Client: The target is the STAS/SEC14 domain-containing protein from Sphingobium, and the binder is a nanobody. Both chains are numbered straight through from their first residue.
Target sequence: MAKFKVTYDAMNKLLELKLEGYWSMDDFRDYEAEMTAKHVQIIKQTRYYRVLSDARDFAVQSKEVGQAFESLFDPRRGEDFGRFAILVSSALNAIQAKHVSPHANVAVFTNEKEARTWLLEKGSLPG
Starting nanobody: DVQLVESGGGLVQPGGSLRLSCAASESIFRSFPIAWYRQGPGEQRELVAVIFPNGSTDYADSVKGRFTISRDNAKNMVYLLMSNLRPEDTAVYYCNRSFFGPWGQGTQVTVSS

Folding the sequences together gives this model.
Amino acid sequence: MAKFKVTYDAMNKLLELKLEGYWSMDDFRDYEAEMTAKHVQIIKQTRYYRVLSDARDFAVQSKEVGQAFESLFDPRRGEDFGRFAILVSSALNAIQAKHVSPHANVAVFTNEKEARTWLLEKGSLPG
Amino acid sequence: DVQLVESGGGLVQPGGSLRLSCAASESIFRSFPIAWYRQGPGEQRELVAVIFPNGSTDYADSVKGRFTISRDNAKNMVYLLMSNLRPEDTAVYYCNRSFFGPWGQGTQVTVSS
Repeated sequence: MAKFKVTYDAMNKLLELKLEGYWSMDDFRDYEAEMTAKHVQIIKQTRYYRVLSDARDFAVQSKEVGQAFESLFDPRRGEDFGRFAILVSSALNAIQAKHVSPHANVAVFTNEKEARTWLLEKGSLPG
Repeated sequence: DVQLVESGGGLVQPGGSLRLSCAASESIFRSFPIAWYRQGPGEQRELVAVIFPNGSTDYADSVKGRFTISRDNAKNMVYLLMSNLRPEDTAVYYCNRSFFGPWGQGTQVTVSS
């Protein structure tokens, strides 16, 4: 059973992620490898892109997996990437997502239309 | 928590070669993709090469055929062998685990006669 799915919409420069279930560290390592491979392919076409991470079916993760997600982001690099929307199913999940993603270019939503509107705002991609 | 330190930069003439090193602080680095980036004067950082845990590699079009990324698991090292260097390869070179992770100090490569 797939733990994640990655799809790129080149027209909108939008990387769409679907994250599902409860992950092991092996699942996280597979995710990191696939994200890196997709990133490399995309930046051959464009300097910046947007990310929608649909985590509505993503379980509350172990401390170890949660910390691994935190290690992929450095708040000091905010200007190095486009907008990153995290879509979650509840207010509790929203609090946890904001805790691990504190940068201004990262935002948490419970409504998919609002997330997509924010991602596609005029001027939302860096220079 | 894996720390990555770049070294091996220097001054080299056009057509010359250099090997850059990326030293990992822990042996688990082989579980992550490792990438080299560079940033030239007044330029944005750009991806140069990546090596994945399964050993596969990818390169920016501008360096294909001239640069080779490799991994030495016994030494916890990732290398970038740069051959047939050109003035436009002048940059600070960085290695990084993640495209969003922290940047180190980098290592300066200057290609000049």
All structures and binding effects discussed here are computed from models, and no experiment has tested them. Trial 1 changes valine 50 to leucine in CDR2. What does that do?

Consultant: In the starting design, the first incumbent, binder Val50 lies against target Val40. The mutation is strongly disfavored by the calculation, and the model no longer settles on a reliable placement for the nanobody. Both side chains are nonpolar, so the likelier problem is leucine's extra bulk. The incumbent stays.

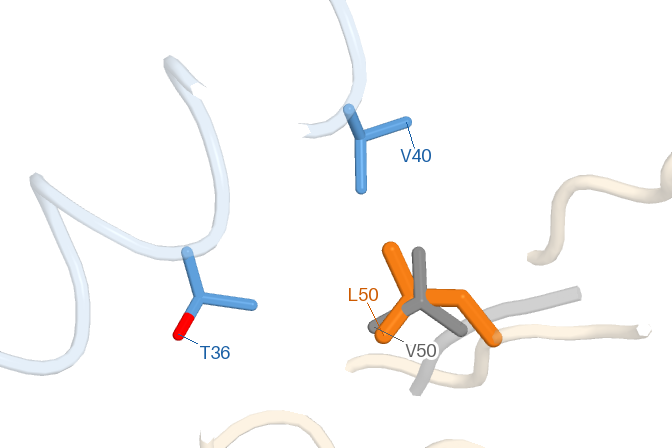
Valine 50 to leucine, with the old side chain in gray, the new one in orange and target residues Thr36 and Val40 in blue. Each close-up shows one of several predicted models, with close polar atoms joined by dashes; the text follows the consensus of the predictions, so the two can differ.

Client: Trial 2 turns to CDR1, with phenylalanine 32 to glutamate. What is at stake there?

Consultant: Binder Phe32 rests against target Glu32. Predicted binding is greatly reduced by the mutation, and again no dependable pose emerges. The new glutamate would bring a negative charge towards one the target already has, so repulsion is a reasonable suspect. The incumbent is unchanged.

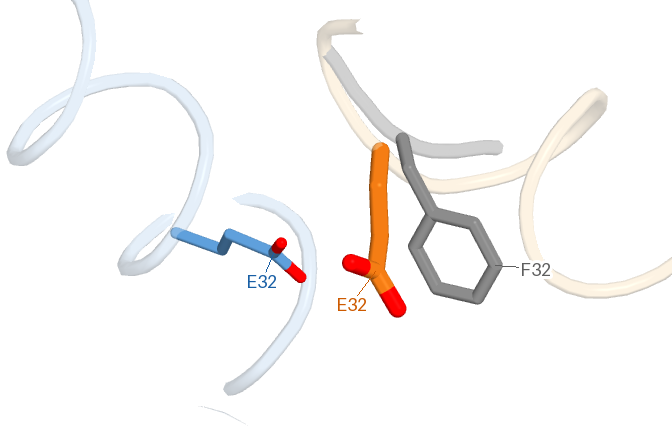
Phenylalanine 32 to glutamate, laid onto the earlier design's pose, with target Glu32.

Client: Trial 3 makes two mutations in CDR3: phenylalanine 99 to tyrosine and phenylalanine 100 to tyrosine. How do they fare?

Consultant: Phe99 sits against target Thr36 and His39, and its backbone hydrogen-bonds to Arg77. Phe100 contacts target Phe73 and Phe81 and shares a backbone-to-backbone hydrogen bond with Asp74. Together, the mutations are expected to reduce affinity sharply, with the binding pose lost. Each adds a polar hydroxyl to a nonpolar ring, which may be costly here, but the trial cannot say which one matters. The incumbent remains.

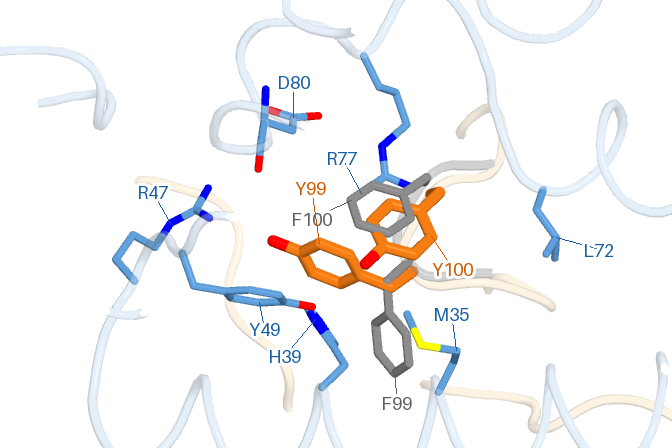
Phenylalanine 99 to tyrosine and phenylalanine 100 to tyrosine, laid onto the earlier design's pose, with target residues including Met35, His39, Leu72 and Arg77.

Client: Trial 4 pairs serine 98 to aspartate with phenylalanine 99 to valine. What do the predictions say?

Consultant: Ser98 makes only light contact with target Leu72 and Arg77, while Phe99 has the contacts just described. The calculation strongly disfavors the pair, and no trustworthy pose remains. Valine is smaller than phenylalanine and has no ring, so it probably covers less of the target, though the aspartate could equally be at fault. The incumbent holds.

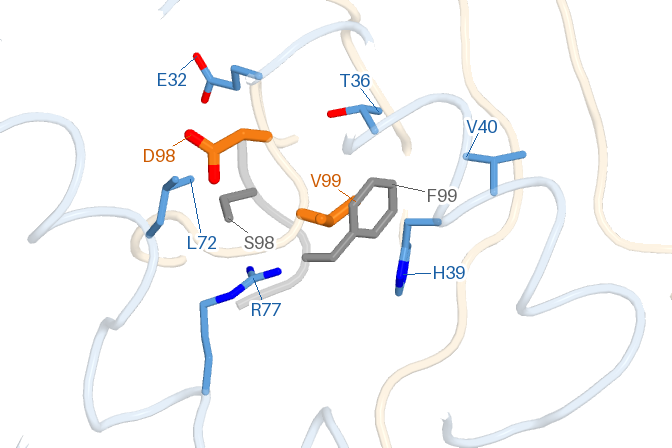
Serine 98 to aspartate and phenylalanine 99 to valine, with target residues including Glu32, Thr36, His39 and Arg77.

Client: Trial 5 combines serine 98 to proline with phenylalanine 100 to arginine. Does the loop accept them?

Consultant: The residues replaced are the lightly placed Ser98 and Phe100, with its contacts to target Phe73, Phe81 and Asp74. Predicted binding is improved, so both mutations carry forward in a new incumbent. Pro98 now sits against target Thr36. Arg100 lies along Ser71, and its backbone hydrogen-bonds to Arg77. Elsewhere, binder Phe32 gains target Phe28 and Arg29, while Gly101 and Pro102 lose contacts. Proline's nonpolar surface may help at Thr36, but the gain cannot be assigned to either mutation alone.

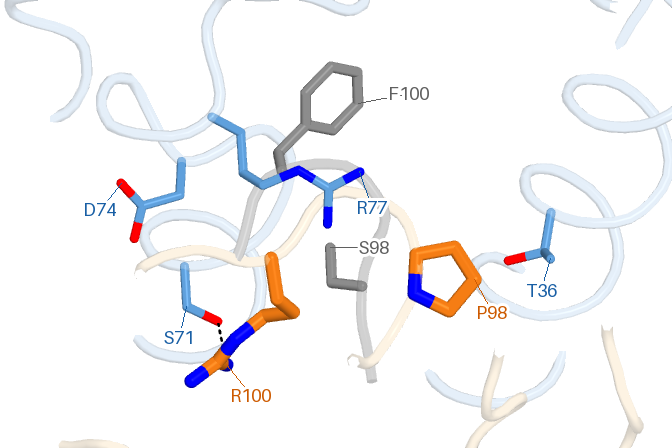
Serine 98 to proline and phenylalanine 100 to arginine, with the old binder laid onto the new pose and target Thr36, Ser71, Asp74 and Arg77.

Client: Trial 6 goes back to CDR2 and changes phenylalanine 52 to threonine. What was the phenylalanine doing?

Consultant: It covers target Thr36 and Ala37. Replacing it is expected to reduce affinity by a wide margin, and the pose becomes unreliable. Threonine is smaller and more polar, so it probably cannot replace the ring's nonpolar contact. The incumbent stands.

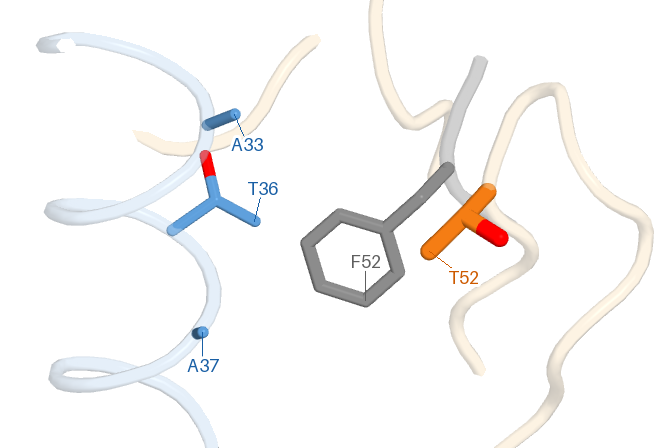
Phenylalanine 52 to threonine, with target Ala33, Thr36 and Ala37.

Client: In trial 7, proline 33 in CDR1 becomes leucine. Is that a mild swap?

Consultant: Pro33 touches target Glu32 and Thr36. Despite the modest chemical change, the mutation is heavily disfavored by the calculation, and the pose is no longer dependable. Both residues are nonpolar, and the contacts do not explain the result. The incumbent keeps its proline.

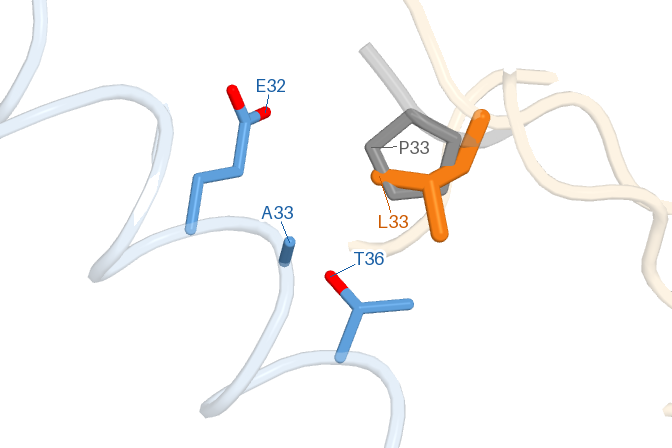
Proline 33 to leucine, with target Glu32, Ala33 and Thr36.

Client: Trial 8 changes two neighbors, serine 31 to phenylalanine and phenylalanine 32 to leucine. What happens to that stretch?

Consultant: In the incumbent, Ser31 meets target Arg29, and binder Phe32 reaches target Phe28, Arg29 and Glu32. Predicted binding is reduced. Phe31 still meets Arg29, but Leu32 keeps only a faint touch on Glu32. Losing the aromatic ring at position 32 may contribute, although the two mutations are not separated. Neither is kept.

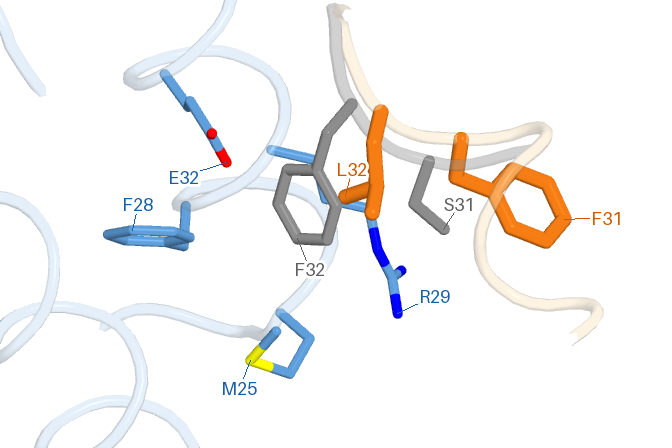
Serine 31 to phenylalanine and phenylalanine 32 to leucine, with target Met25, Phe28, Arg29 and Glu32.

Client: Trial 9 tests proline 98 to leucine together with glycine 101 to serine. Any room for them?

Consultant: Pro98 contacts target Thr36, and Gly101 lightly touches Asp74, Arg76 and Arg77. The pair is expected to reduce affinity severely, and the modeled complex loses its clear pose. Serine puts a side chain where glycine has none, so crowding is possible, but the leucine may be the cause instead. The incumbent is retained.

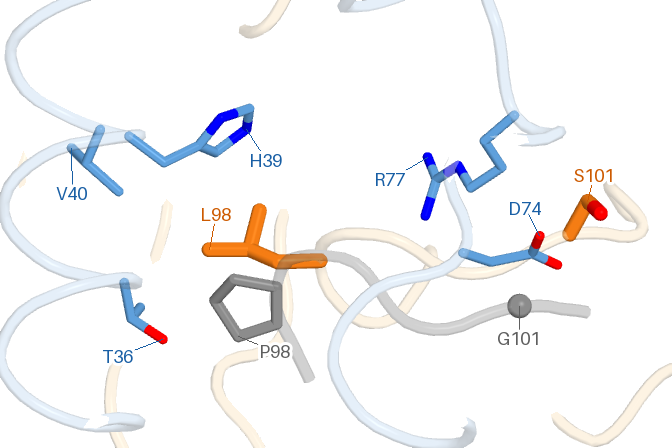
Proline 98 to leucine and glycine 101 to serine, with target residues including Thr36, His39, Asp74 and Arg77.

Client: Trial 10 returns to position 33, this time with proline 33 to isoleucine. How does it compare?

Consultant: The proline still touches target Glu32 and Thr36. This mutation is favored by the calculation and joins the incumbent. Ile33 keeps both contacts and adds Ala33, while Arg100 gains Leu72. There is a price: binder Phe32 gives up its contacts with target Phe28, Arg29 and Glu32. Isoleucine branches next to the backbone and leucine does not, so side-chain shape, not just nonpolar character, probably matters here.

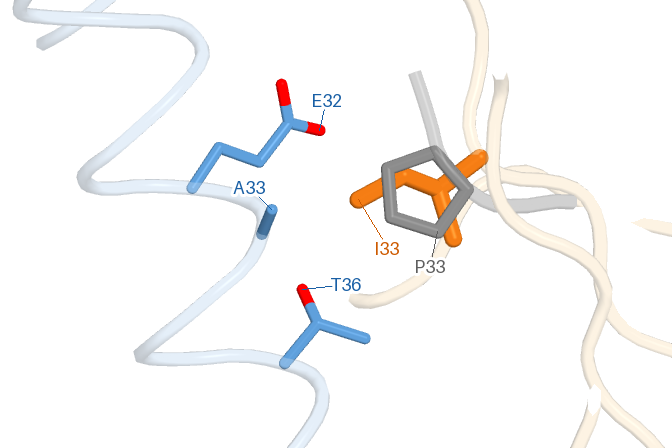
Proline 33 to isoleucine, with target Glu32, Ala33 and Thr36.

Client: Trial 11 puts polar side chains into CDR3: proline 98 to asparagine and glycine 101 to glutamine. What follows?

Consultant: Pro98 rests against target Thr36, and Gly101 just grazes Arg77. Predicted binding is drastically reduced, without a credible pose. Asparagine gives up proline's nonpolar surface, which may hurt, but glutamine's added bulk at position 101 is an equally open explanation. The incumbent stays in place.

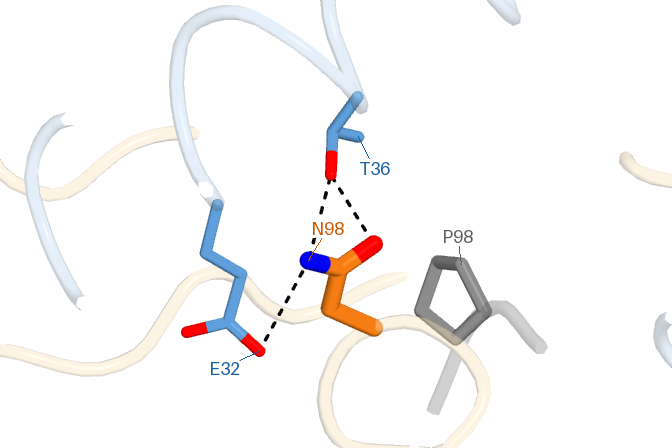
Proline 98 to asparagine, with target Glu32 and Thr36.

Client: Trial 12 isolates position 99, changing phenylalanine 99 to isoleucine. Can another nonpolar residue serve?

Consultant: Phe99 now contacts target Met35, Thr36, His39, Leu72 and Phe81. The calculation strongly disfavors the change, this time with a pose to inspect. Ile99 keeps Met35, His39 and Phe81 and gains Phe73, including a backbone-to-backbone hydrogen bond, but it loses Thr36 and Leu72. Isoleucine is nonpolar too, so the missing aromatic ring is the likelier reason. The incumbent keeps Phe99.

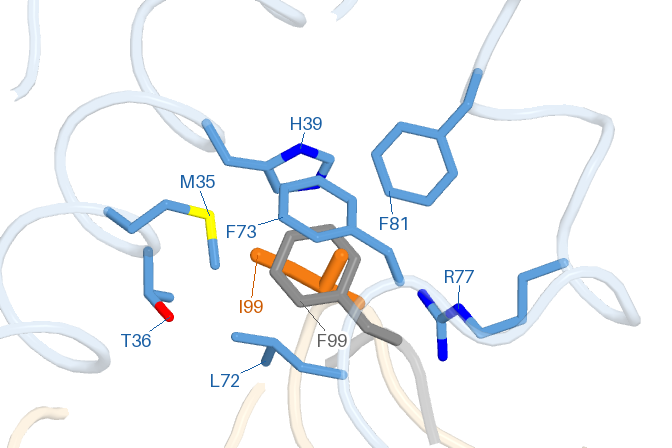
Phenylalanine 99 to isoleucine, with target residues including Met35, Thr36, His39, Leu72 and Phe73.

Client: Trial 13 joins tyrosine 59 to tryptophan in CDR2 with arginine 97 to lysine in CDR3. What do those residues contribute?

Consultant: Tyr59 hydrogen-bonds to target Lys44 through its backbone, and Arg97 has slight contact with Glu32 and Arg77. The pair is expected to reduce affinity. Trp59 retains only a weak touch on Lys44, while Lys97 behaves much as the arginine did. Nearby, Arg100 loses its salt bridge with target Glu32 and its hydrogen bond to Ser71. That lost charge pairing may account for part of the decline, whichever mutation causes it. Both are dropped.

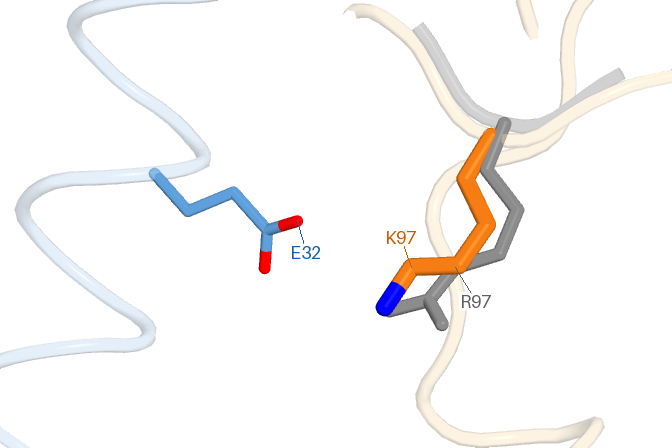
Arginine 97 to lysine, with target Glu32.

Client: Trial 14 changes isoleucine 28 to aspartate and proline 53 to alanine. Do these residues meet the target at all?

Consultant: Neither has a steady target contact in the incumbent. Even so, predicted binding is improved, and both mutations carry forward. The new residues also lack steady contacts, and Phe99 no longer reaches Met35. The contacts offer no explanation for the gain, nor can it be divided between the two.

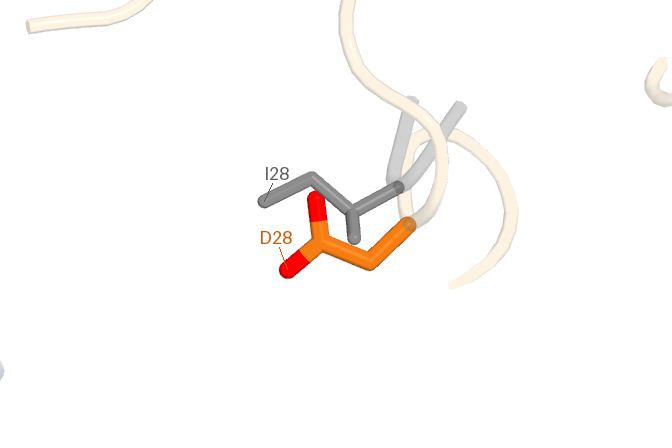
Isoleucine 28 to aspartate in the binder, with no target residue close enough to be drawn.

Client: Trial 15 tries serine 31 to glutamate alongside phenylalanine 52 to glycine. What is replaced?

Consultant: Ser31 lightly meets target Arg29, and Phe52 covers Ala33, Thr36 and Ala37. The double mutation is expected to reduce affinity greatly, and the pose dissolves. Glycine has no side chain to cover those residues, a probable cause that agrees with the threonine result. The effect of Glu31 remains unknown. The incumbent is unaltered.

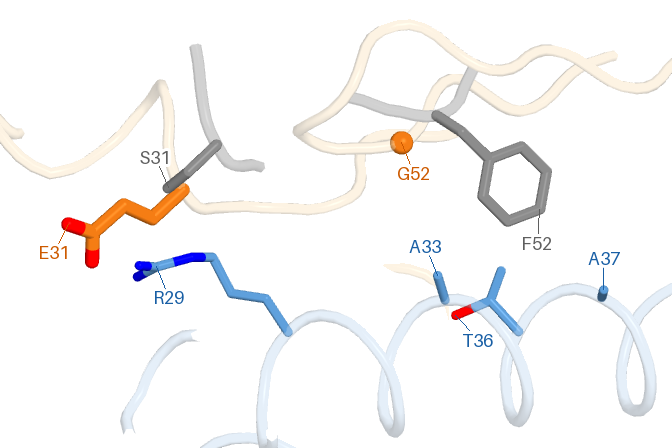
Serine 31 to glutamate and phenylalanine 52 to glycine, with target Arg29, Ala33, Thr36 and Ala37.

Client: Trial 16 combines serine 31 to tyrosine with phenylalanine 99 to valine. Does the interface adjust?

Consultant: Ser31 has its slight contact with target Arg29, and Phe99 covers Thr36, His39 and Leu72. The pair is disfavored by the calculation. Tyr31 does settle against Arg29, but Val99 loses Thr36 and Leu72 while picking up Met35 and Phe73. Binder Asp1 also loses its salt bridge with target Arg76. The smaller, ringless valine is a plausible weakness, though not an isolated one. The incumbent remains.

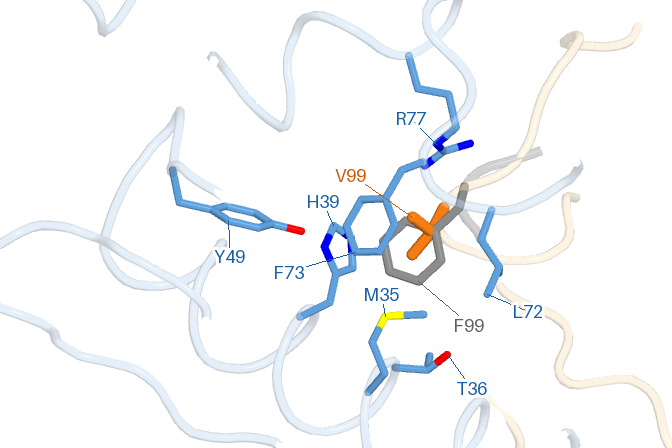
Phenylalanine 99 to valine, with target residues including Met35, Thr36, His39, Leu72 and Phe73.

Client: Trial 17 sets serine 31 to arginine and phenylalanine 99 to tyrosine. What is the verdict?

Consultant: The same two incumbent residues are replaced, with the same contacts. Predicted binding is sharply reduced. Tyr99 holds on to Thr36, His39 and Leu72, adds Met35, and its side chain hydrogen-bonds to Met35's backbone. Arg31 lies against target Arg29, where two positive charges probably repel. Tyr99 may also carry a cost that its contacts do not show. The incumbent is kept.

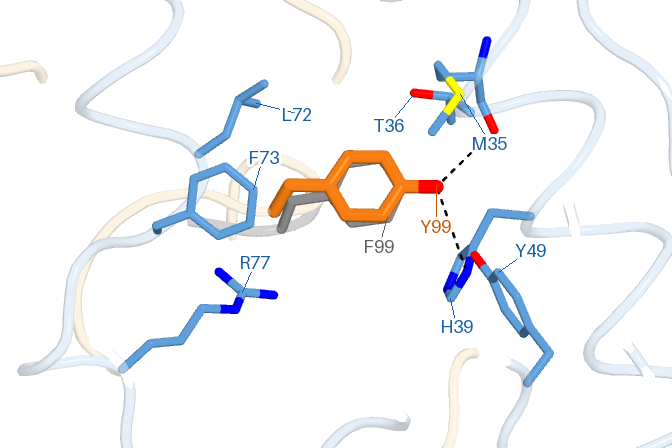
Phenylalanine 99 to tyrosine, with target residues including Met35, Thr36, His39, Leu72 and Phe73.

Client: Which design leads overall, and what does this target want from a binder?

Consultant: The best is the incumbent set in trial 14, carrying isoleucine 33, proline 98, arginine 100, aspartate 28 and alanine 53. Its predicted binding is far better than the starting design's.
Final nanobody: DVQLVESGGGLVQPGGSLRLSCAASESDFRSFIIAWYRQGPGEQRELVAVIFANGSTDYADSVKGRFTISRDNAKNMVYLLMSNLRPEDTAVYYCNRPFRGPWGQGTQVTVSS

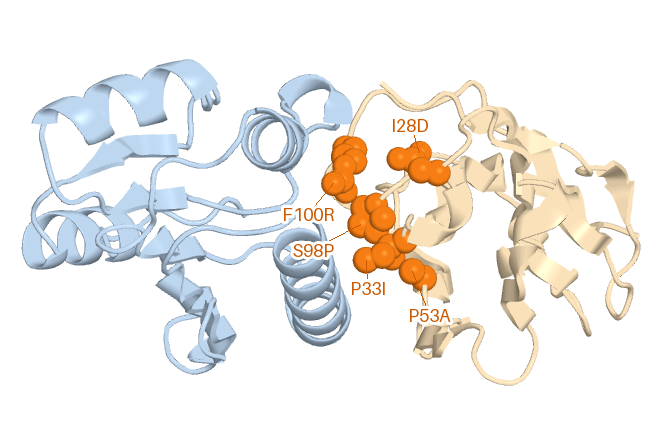
The whole final complex, with the target in pale blue, the binder in pale orange and the side chains that differ from the start as orange spheres.

Consultant: The predictions favor a nonpolar center around target Thr36. Binder Phe52 and Phe99 should stay large and aromatic: threonine at 52 and isoleucine at 99 each fail alone, and every other change at these positions sits in a losing pair. Val50 should not grow to leucine. Position 33 favors isoleucine over proline, and proline over leucine. Pro98 and Arg100 arrive together, so their separate value is uncertain, but both replacements of Pro98 lose alongside changes at Gly101, which is best left alone too.

Around that center, charges should be matched. In the final model, binder Arg100 pairs with target Glu32, Asp58 with Lys44, and Asp1 with Arg76; the last two positions are never varied. Avoid an acid at binder position 32, facing Glu32, and be wary of a positive charge at position 31, near Arg29, though that warning comes from a paired trial. Aspartate 28 and alanine 53 are worth keeping on the strength of the prediction alone, since their contacts do not say why they help.